Client: The site I want to cover mixes greasy patches with basic side chains, and much of it is loop. How can a small binder bury the former while satisfying the latter?

Consultant: In general, with close nonpolar packing, backbone hydrogen bonds and well-placed acids. What are the sequences?

Client: The target is a DNA binding protein from an unclassified Microviridae virus, or possibly one domain of it: MILKVFSVFDSKLQVFNTPFFSRSAADASRSFSDLVRDSRTTVGQHPDDFFLYEIGQYSDETGELVASAPTQIAAATAFVSTIEDPKAAAPAKAEV

The starting design is a 75-residue minibinder: GEKYVELLAMYEDKKDGTITIREFIVTKSRFEKYLNSEEYTLKFDEENDEYYLEWNNDDDEDYDLYIIIEKKYLQ

A model of the two together, with the target as the first chain:
């Protein structure tokens, strides 16, 4: 099975936190959302500073760890509120 | 008590594959409307052990949309 590798980026410190494994971006996002909603965590207290990234893959069959270019999955601010209509909330691509 | 379903909206950019995830929390009544809608096709992702509604999009949109559903909501 291929696990995905994630890390929370701290934009104030400009560091990626200790990585963790998850089966999917959805599961990683659920865990990240729990941090955002917990007012006792640094992420929950300062959501503007934190971003979830996918940074690689890990095979539990071969033990291979493969890095990828960090790809932003979600800003912590995405979880301070919920969307009403997913089609209306679709992300806009900047064309500049 | 409130009966809510916690979903994720996952957008995949058709051009570069960029993933964006937003939280999508709805009443159970509204969730049932999504499940019965002809705009979506319910599928199961065996690799990730989760259900999703795949939007039957038209070709003019720049993204694909998946509504990700934890198994507990469909048991």
């Amino acid at each position: 099975m291929i696990l995905k590798v994630f890390s929370v980026f701290d934009s104030k410190l400009q560091v990626f936190n200790t990585p963790f494994f998850s089966r999917s971006a959805a599961d990683a996002s659920r865990s990240f959302s729990d941090l955002v909603r917990d007012s006792r965590t640094t992420v929950g207290q300062h959501p503007d500073d934190f971003f979830l990234y996918e940074i690689g893959q890990y095979s539990d069959e071969t033990g291979e760890l493969v890095a990828s270019a960090p790809t932003q999955i979600a800003a912590a601010t995405a979880f301070v509120s919920t969307i009403e209509d997913p089609k209306a909330a679709a992300p806009a691509k900047a064309e500049v | 008590g409130e009966k809510y379903v916690e979903l994720l909206a996952m957008y995949e950019d058709k051009k570069d594959g960029t993933i964006t995830i937003r939280e999508f929390i709805v009443t159970k009544s509204r969730f049932e409307k999504y499940l019965n809608s002809e705009e979506y096709t319910l599928k199961f992702d065996e690799e990730n052990d989760e259900y999703y509604l795949e939007w039957n999009n038209d070709d003019d949109e720049d993204y694909d949309l998946y509504i990700i559903i934890e198994k507990k909501y469909l048991q």

Consultant: All structures and effects of mutations here are inferred from computation, not measured. Each step is compared with the parent sequence, the best design up to that point.

Client: Take the binder's arginine 22 to isoleucine. Arg22, in its second strand, lies against target Ala78 and Ile83. Is the variant predicted to bind better, worse or the same?

Consultant: Worse. No reliable complex emerges. Isoleucine suits nonpolar neighbors in principle, but it may lack the reach of arginine's long, flexible chain.

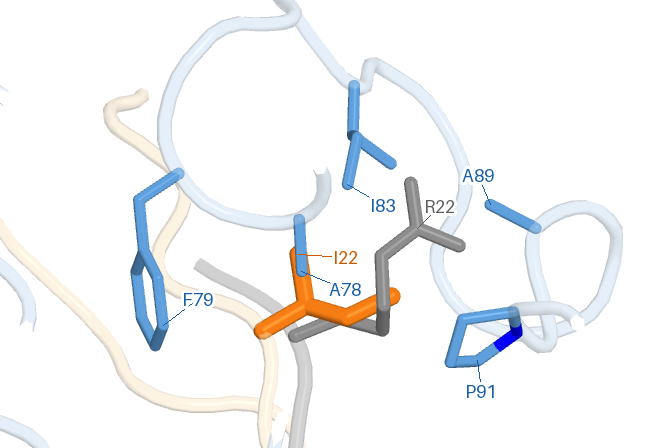
Arginine 22 to isoleucine near target Ala78, Ile83 and Pro91, with the old side chain gray, the new one orange and target residues blue. These views use one predicted model apiece and draw its polar contacts as dashes; the text follows the consensus of the predictions, so the two can differ.

Client: Phe24, in the same strand, rests on target Ile83 and Pro86, and Leu65, in the fifth, on Pro86. Would phenylalanine 24 to tyrosine with leucine 65 to isoleucine tighten or loosen the modelled grip?

Consultant: Tighten it, and both mutations join the parent sequence. Tyr24 keeps the ring's contacts, while Ile65 moves to target Lys87. Binder Tyr11, Thr18 and Glu23 gain packing against target Ala89, Thr71 and Thr82 respectively, though binder Glu39 loses its salt bridge to Lys87. The extra packing may outweigh that loss, but this step cannot divide the credit.

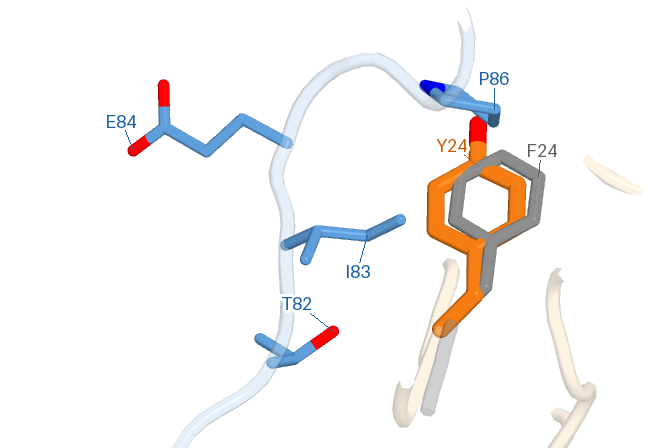
Phenylalanine 24 to tyrosine beside target Ile83 and Pro86.

Client: Ala9, in the first strand, only grazes target Ile83 and Pro86. True or false: alanine 9 to isoleucine would boost predicted affinity.

Consultant: False; it falls sharply, and the binder's placement becomes uncertain. There may be no room for a branched side chain here.

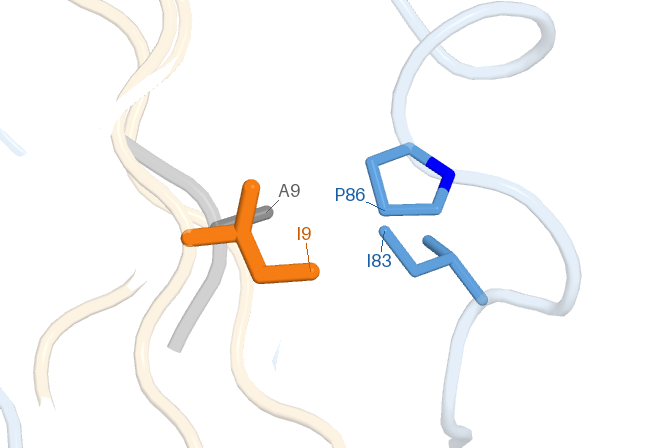
Alanine 9 to isoleucine, overlaid on the parent's pose, near target Ile83 and Pro86.

Client: Ile21, in the second strand, touches target Ala25, Ser29, Ile73 and Phe79 and shares a backbone hydrogen bond with Ile73. Tyr63, in the fifth, covers target Ala90, Pro91 and Lys93. Should isoleucine 21 to glutamine with tyrosine 63 to isoleucine be avoided?

Consultant: Yes, predicted binding drops steeply, with no dependable pose. A polar amide in a mostly greasy pocket could be responsible, as could losing the ring over Pro91.

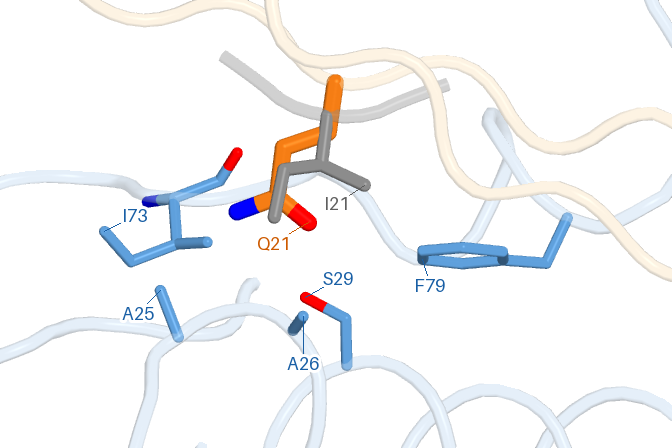
Isoleucine 21 to glutamine, overlaid on the parent's pose, among target Ala25, Ser29, Ile73 and Phe79.

Client: Glu23, in the second strand, forms a salt bridge with target Arg37, touches Phe79 and Thr82, and makes backbone hydrogen bonds to Thr82 and Ile83. Is glutamate 23 to tryptophan expected to be better, worse or the same?

Consultant: Far worse, and the model cannot settle on a complex. The large indole probably crowds a spot where the two backbones run close together.

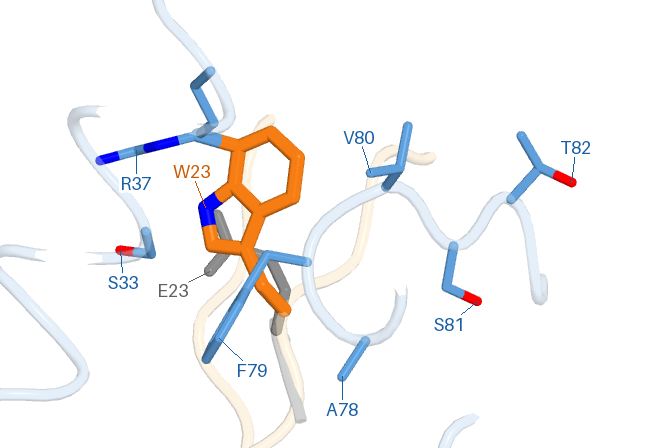
Glutamate 23 to tryptophan near target Arg37, Phe79 and Thr82.

Client: In the first strand, Leu8 contacts target Ala26 and Arg30, and Asp13 pairs with target Lys93. Would leucine 8 to phenylalanine with aspartate 13 to asparagine tighten or loosen the predicted hold?

Consultant: Loosen it greatly, leaving no trustworthy pose. Phenylalanine may be too bulky against the target's helix, and neutral asparagine cannot form the salt bridge. Either could do the damage.

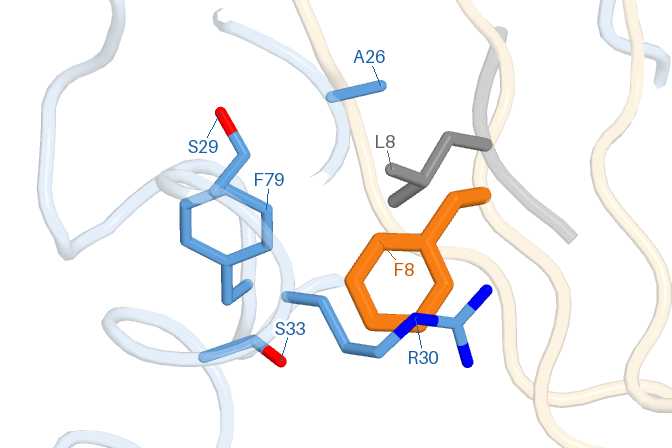
Leucine 8 to phenylalanine beside target Ala26, Ser29 and Arg30.

Client: Ile21 again, in its pocket of target Ala25, Ser29, Ile73 and Phe79. True or false: isoleucine 21 to valine would raise computed affinity.

Consultant: False; it plunges, and the docking becomes unreliable. Valine is just one methylene smaller, which suggests that the pocket needs filling precisely and that being nonpolar is not enough.

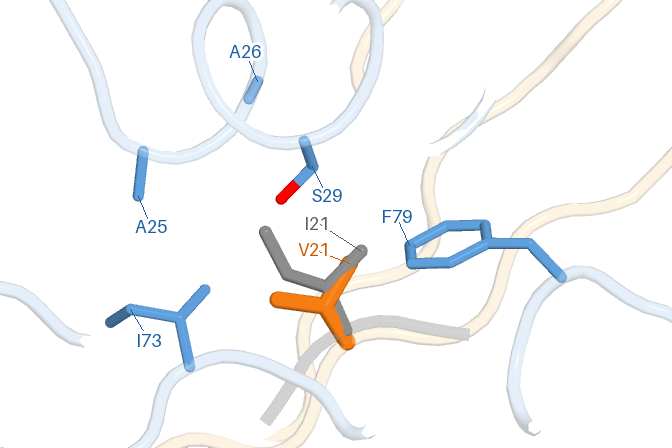
Isoleucine 21 to valine, overlaid on the parent's pose, among target Ala25, Ile73 and Phe79.

Client: Glu6, in the first strand, has a salt bridge to target Arg37, and Tyr63 still covers target Ala90, Pro91 and Lys93. Should I avoid glutamate 6 to tyrosine with tyrosine 63 to valine?

Consultant: Yes, modelled binding is much weaker, with no convincing arrangement. A charge pair and a broad ring go together. Both variants lacking Tyr63 fare badly, but each carries another mutation, so the ring's importance is only suggested.

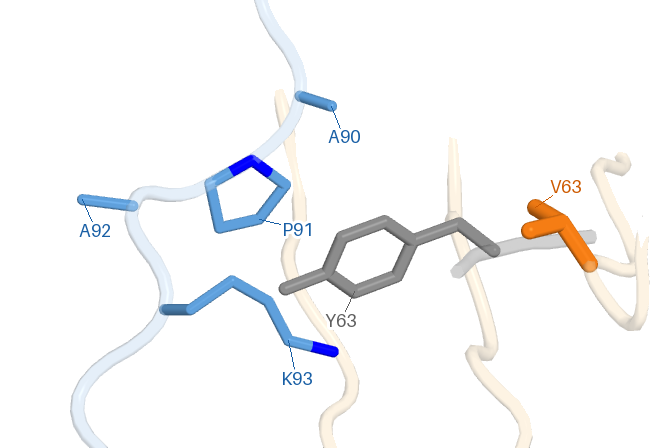
Tyrosine 63 to valine, overlaid on the parent's pose, along target Ala90, Pro91 and Lys93.

Client: What of glutamate 23 to tyrosine, replacing the side chain that meets target Arg37, Phe79 and Thr82? Better, worse or the same in the prediction?

Consultant: Much worse, again without a credible pose. As with tryptophan, the ring probably doesn't fit, and the salt bridge is forfeited too.

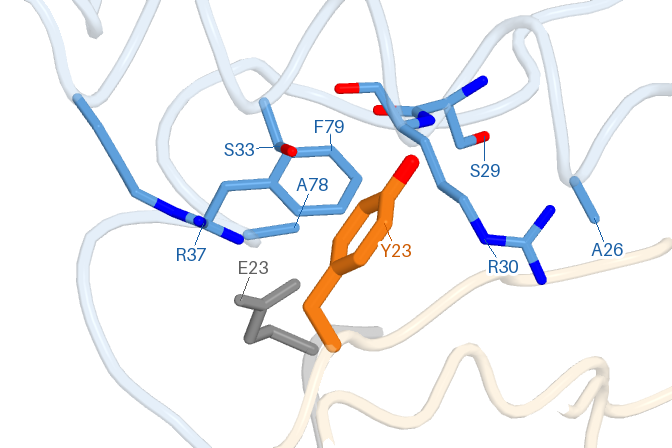
Glutamate 23 to tyrosine, overlaid on the parent's pose, near target Ser33, Arg37 and Phe79.

Client: Take that same Glu23 together with Glu70, a loop residue that leans on target Arg30 and forms a salt bridge with it. Would glutamate 23 to proline with glutamate 70 to aspartate tighten or loosen the computed grip?

Consultant: Tighten it, so both are carried forward. Pro23 gives up Arg37 but nestles against target Ala78 and Phe79, keeping the backbone bonds. Asp70 holds Arg30 as before. A compact, rigid ring may suit this nonpolar patch, though the shorter acid could also contribute. Evidently the salt bridge from position 23 is dispensable.

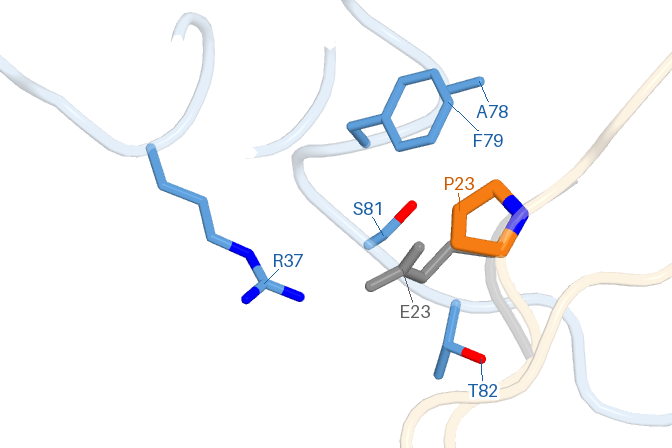
Glutamate 23 to proline beside target Arg37, Ala78 and Phe79.

Client: Tyr24 lies across target Ile83 and Pro86. True or false: tyrosine 24 to leucine would boost expected affinity.

Consultant: False; it goes far down, and no firm pose remains. Phenylalanine and tyrosine both sit here, so a flat aromatic face seems to matter, as it often does against proline.

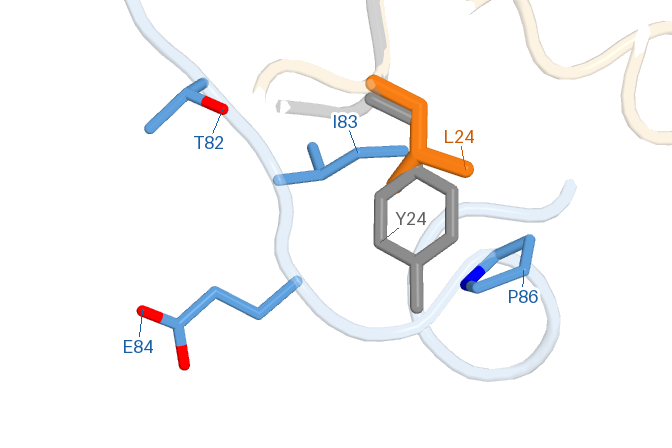
Tyrosine 24 to leucine beside target Ile83 and Pro86.

Client: Arg22 now touches target Ile83 and Pro91 and hydrogen-bonds to the backbone of Ala89, while Asp70 pairs with target Arg30. Should arginine 22 to aspartate with aspartate 70 to glutamate be avoided?

Consultant: Yes, predicted binding falls a long way and the pose is in doubt. Glu70 serves in earlier parents, so I suspect Asp22, which is short and cannot donate that hydrogen bond, but the pair doesn't prove it.

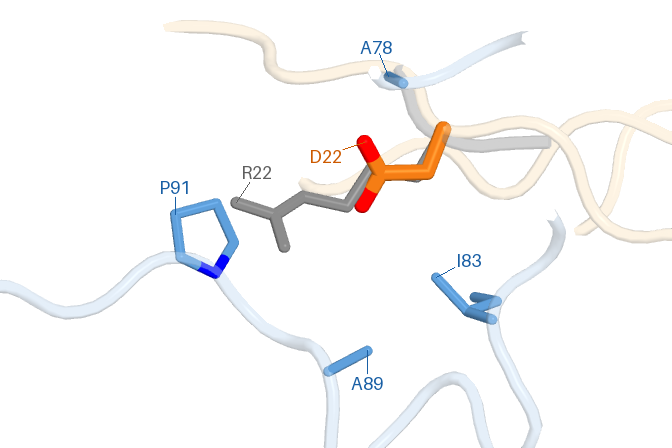
Arginine 22 to aspartate, overlaid on the parent's pose, near target Ile83, Ala89 and Pro91.

Client: Ile65 sits against target Lys87. Is isoleucine 65 to leucine modelled as better, worse or the same?

Consultant: Far worse. Leu65 returns to target Pro86. Binder Glu39 regains Lys87 and Tyr63 bonds to that lysine's backbone, but Tyr63 loses its packing and hydrogen bond with target Pro91, and binder Trp55 loses Pro86. Isoleucine's branching seems to help the neighboring rings seat on the target's prolines.

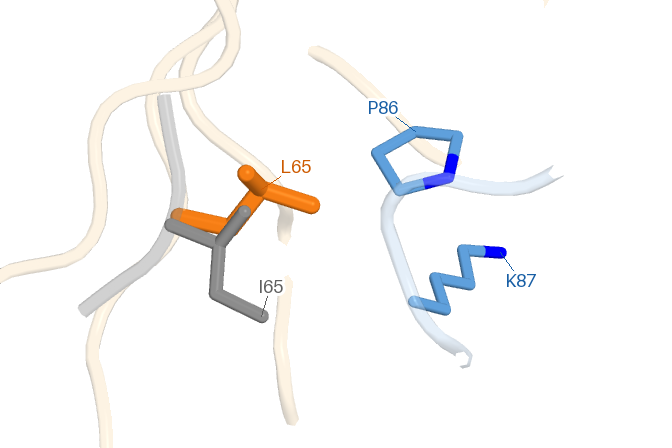
Isoleucine 65 to leucine beside target Pro86 and Lys87.

Client: Pro23 touches target Ala78 and Phe79, and nearby Ile25 meets target Thr82 through both packing and a backbone hydrogen bond. Would proline 23 to glutamine with isoleucine 25 to leucine tighten or loosen the predicted hold?

Consultant: Loosen it considerably. Gln23 hydrogen-bonds to target Arg37 and touches Phe79 and Thr82 but leaves Ala78. Leu25 keeps its contacts, and binder Ile19 loses target Ile73. These modest shifts don't fully explain the drop, though losing proline's rigidity may contribute.

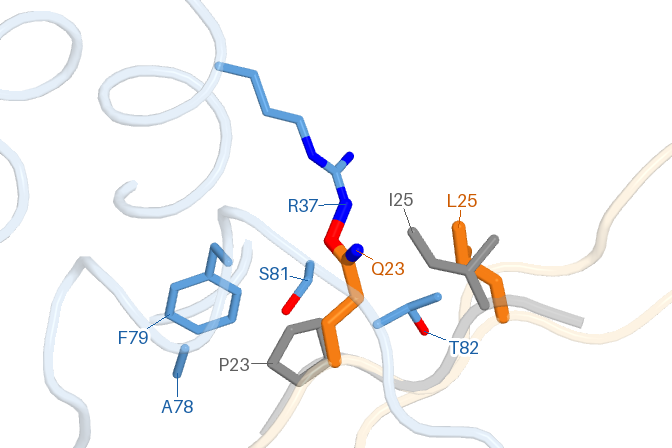
Proline 23 to glutamine and isoleucine 25 to leucine near target Arg37, Ala78, Phe79 and Thr82.

Client: Arg22 still meets target Ile83, Ala89 and Pro91, and Asp70 meets Arg30. True or false: arginine 22 to glutamine with aspartate 70 to leucine would lift computed affinity.

Consultant: False; it drops heavily, with no well-defined complex. Glutamine may fall short of Ala89, and leucine cannot balance Arg30's charge. Their effects can't be separated.

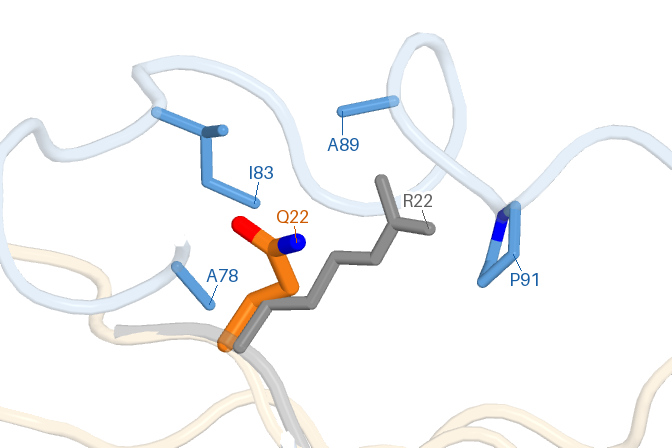
Arginine 22 to glutamine near target Ile83, Ala89 and Pro91.

Client: Asn48, in a binder loop, rests on target Ser24. Should asparagine 48 to aspartate be avoided?

Consultant: No, it boosts predicted binding and is kept. Asp48 stays on Ser24 and adds a salt bridge to target Lys4. Binder Ile21 and Glu50 gain contact with target Ala26, while Leu8 loses Arg30. The likely benefit is a negative charge beside the lysine with almost no change in shape.

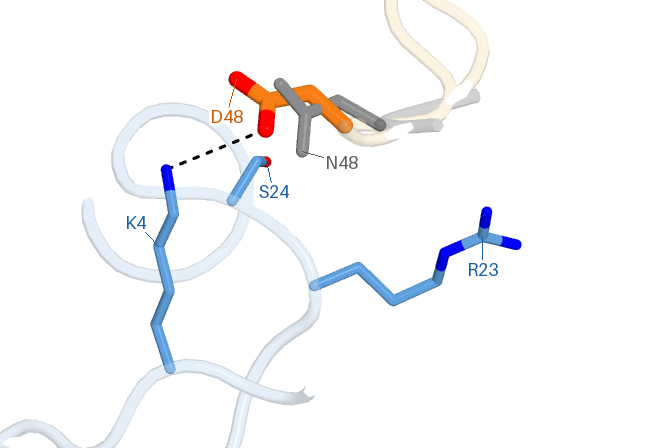
Asparagine 48 to aspartate near target Lys4, Arg23 and Ser24.

Client: Which design comes out best overall?

Consultant: That one, carrying Pro23, Tyr24, Asp48, Ile65 and Asp70. It is predicted to bind far better than the start, with a confidently modelled interface: GEKYVELLAMYEDKKDGTITIRPYIVTKSRFEKYLNSEEYTLKFDEEDDEYYLEWNNDDDEDYDIYIIIDKKYLQ

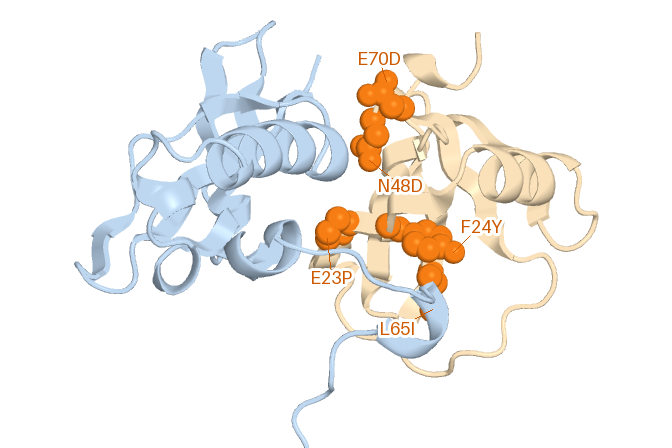
The final complex, with the target pale blue, the binder pale orange and side chains that differ from the start as orange spheres.

Client: So what does this target want from a binder?

Consultant: The predictions favor a closely fitted second strand, with backbone bonds to target Ile73, Thr82 and Ile83. On the binder, that means isoleucine at 21 to fill the pocket, long arginine at 22, compact proline at 23 and an aromatic ring at 24. Along the target's stretch from Pro86 to Lys93, they favor isoleucine at 65, with the rings of Tyr11, Trp55 and Tyr63 against the prolines.

Around that core they favor acids facing basic residues: binder Asp48 at target Lys4, Asp70 at Arg30, Glu6 at Arg37 and Asp13 at Lys93, although only Asp48 is tested alone. They disfavor bulk at 9, aromatics at 23, and shortening 21 or 22. Even valine at 21 or leucine at 24 or 65 is computed to be costly, so matching shape appears to matter as much as matching chemistry.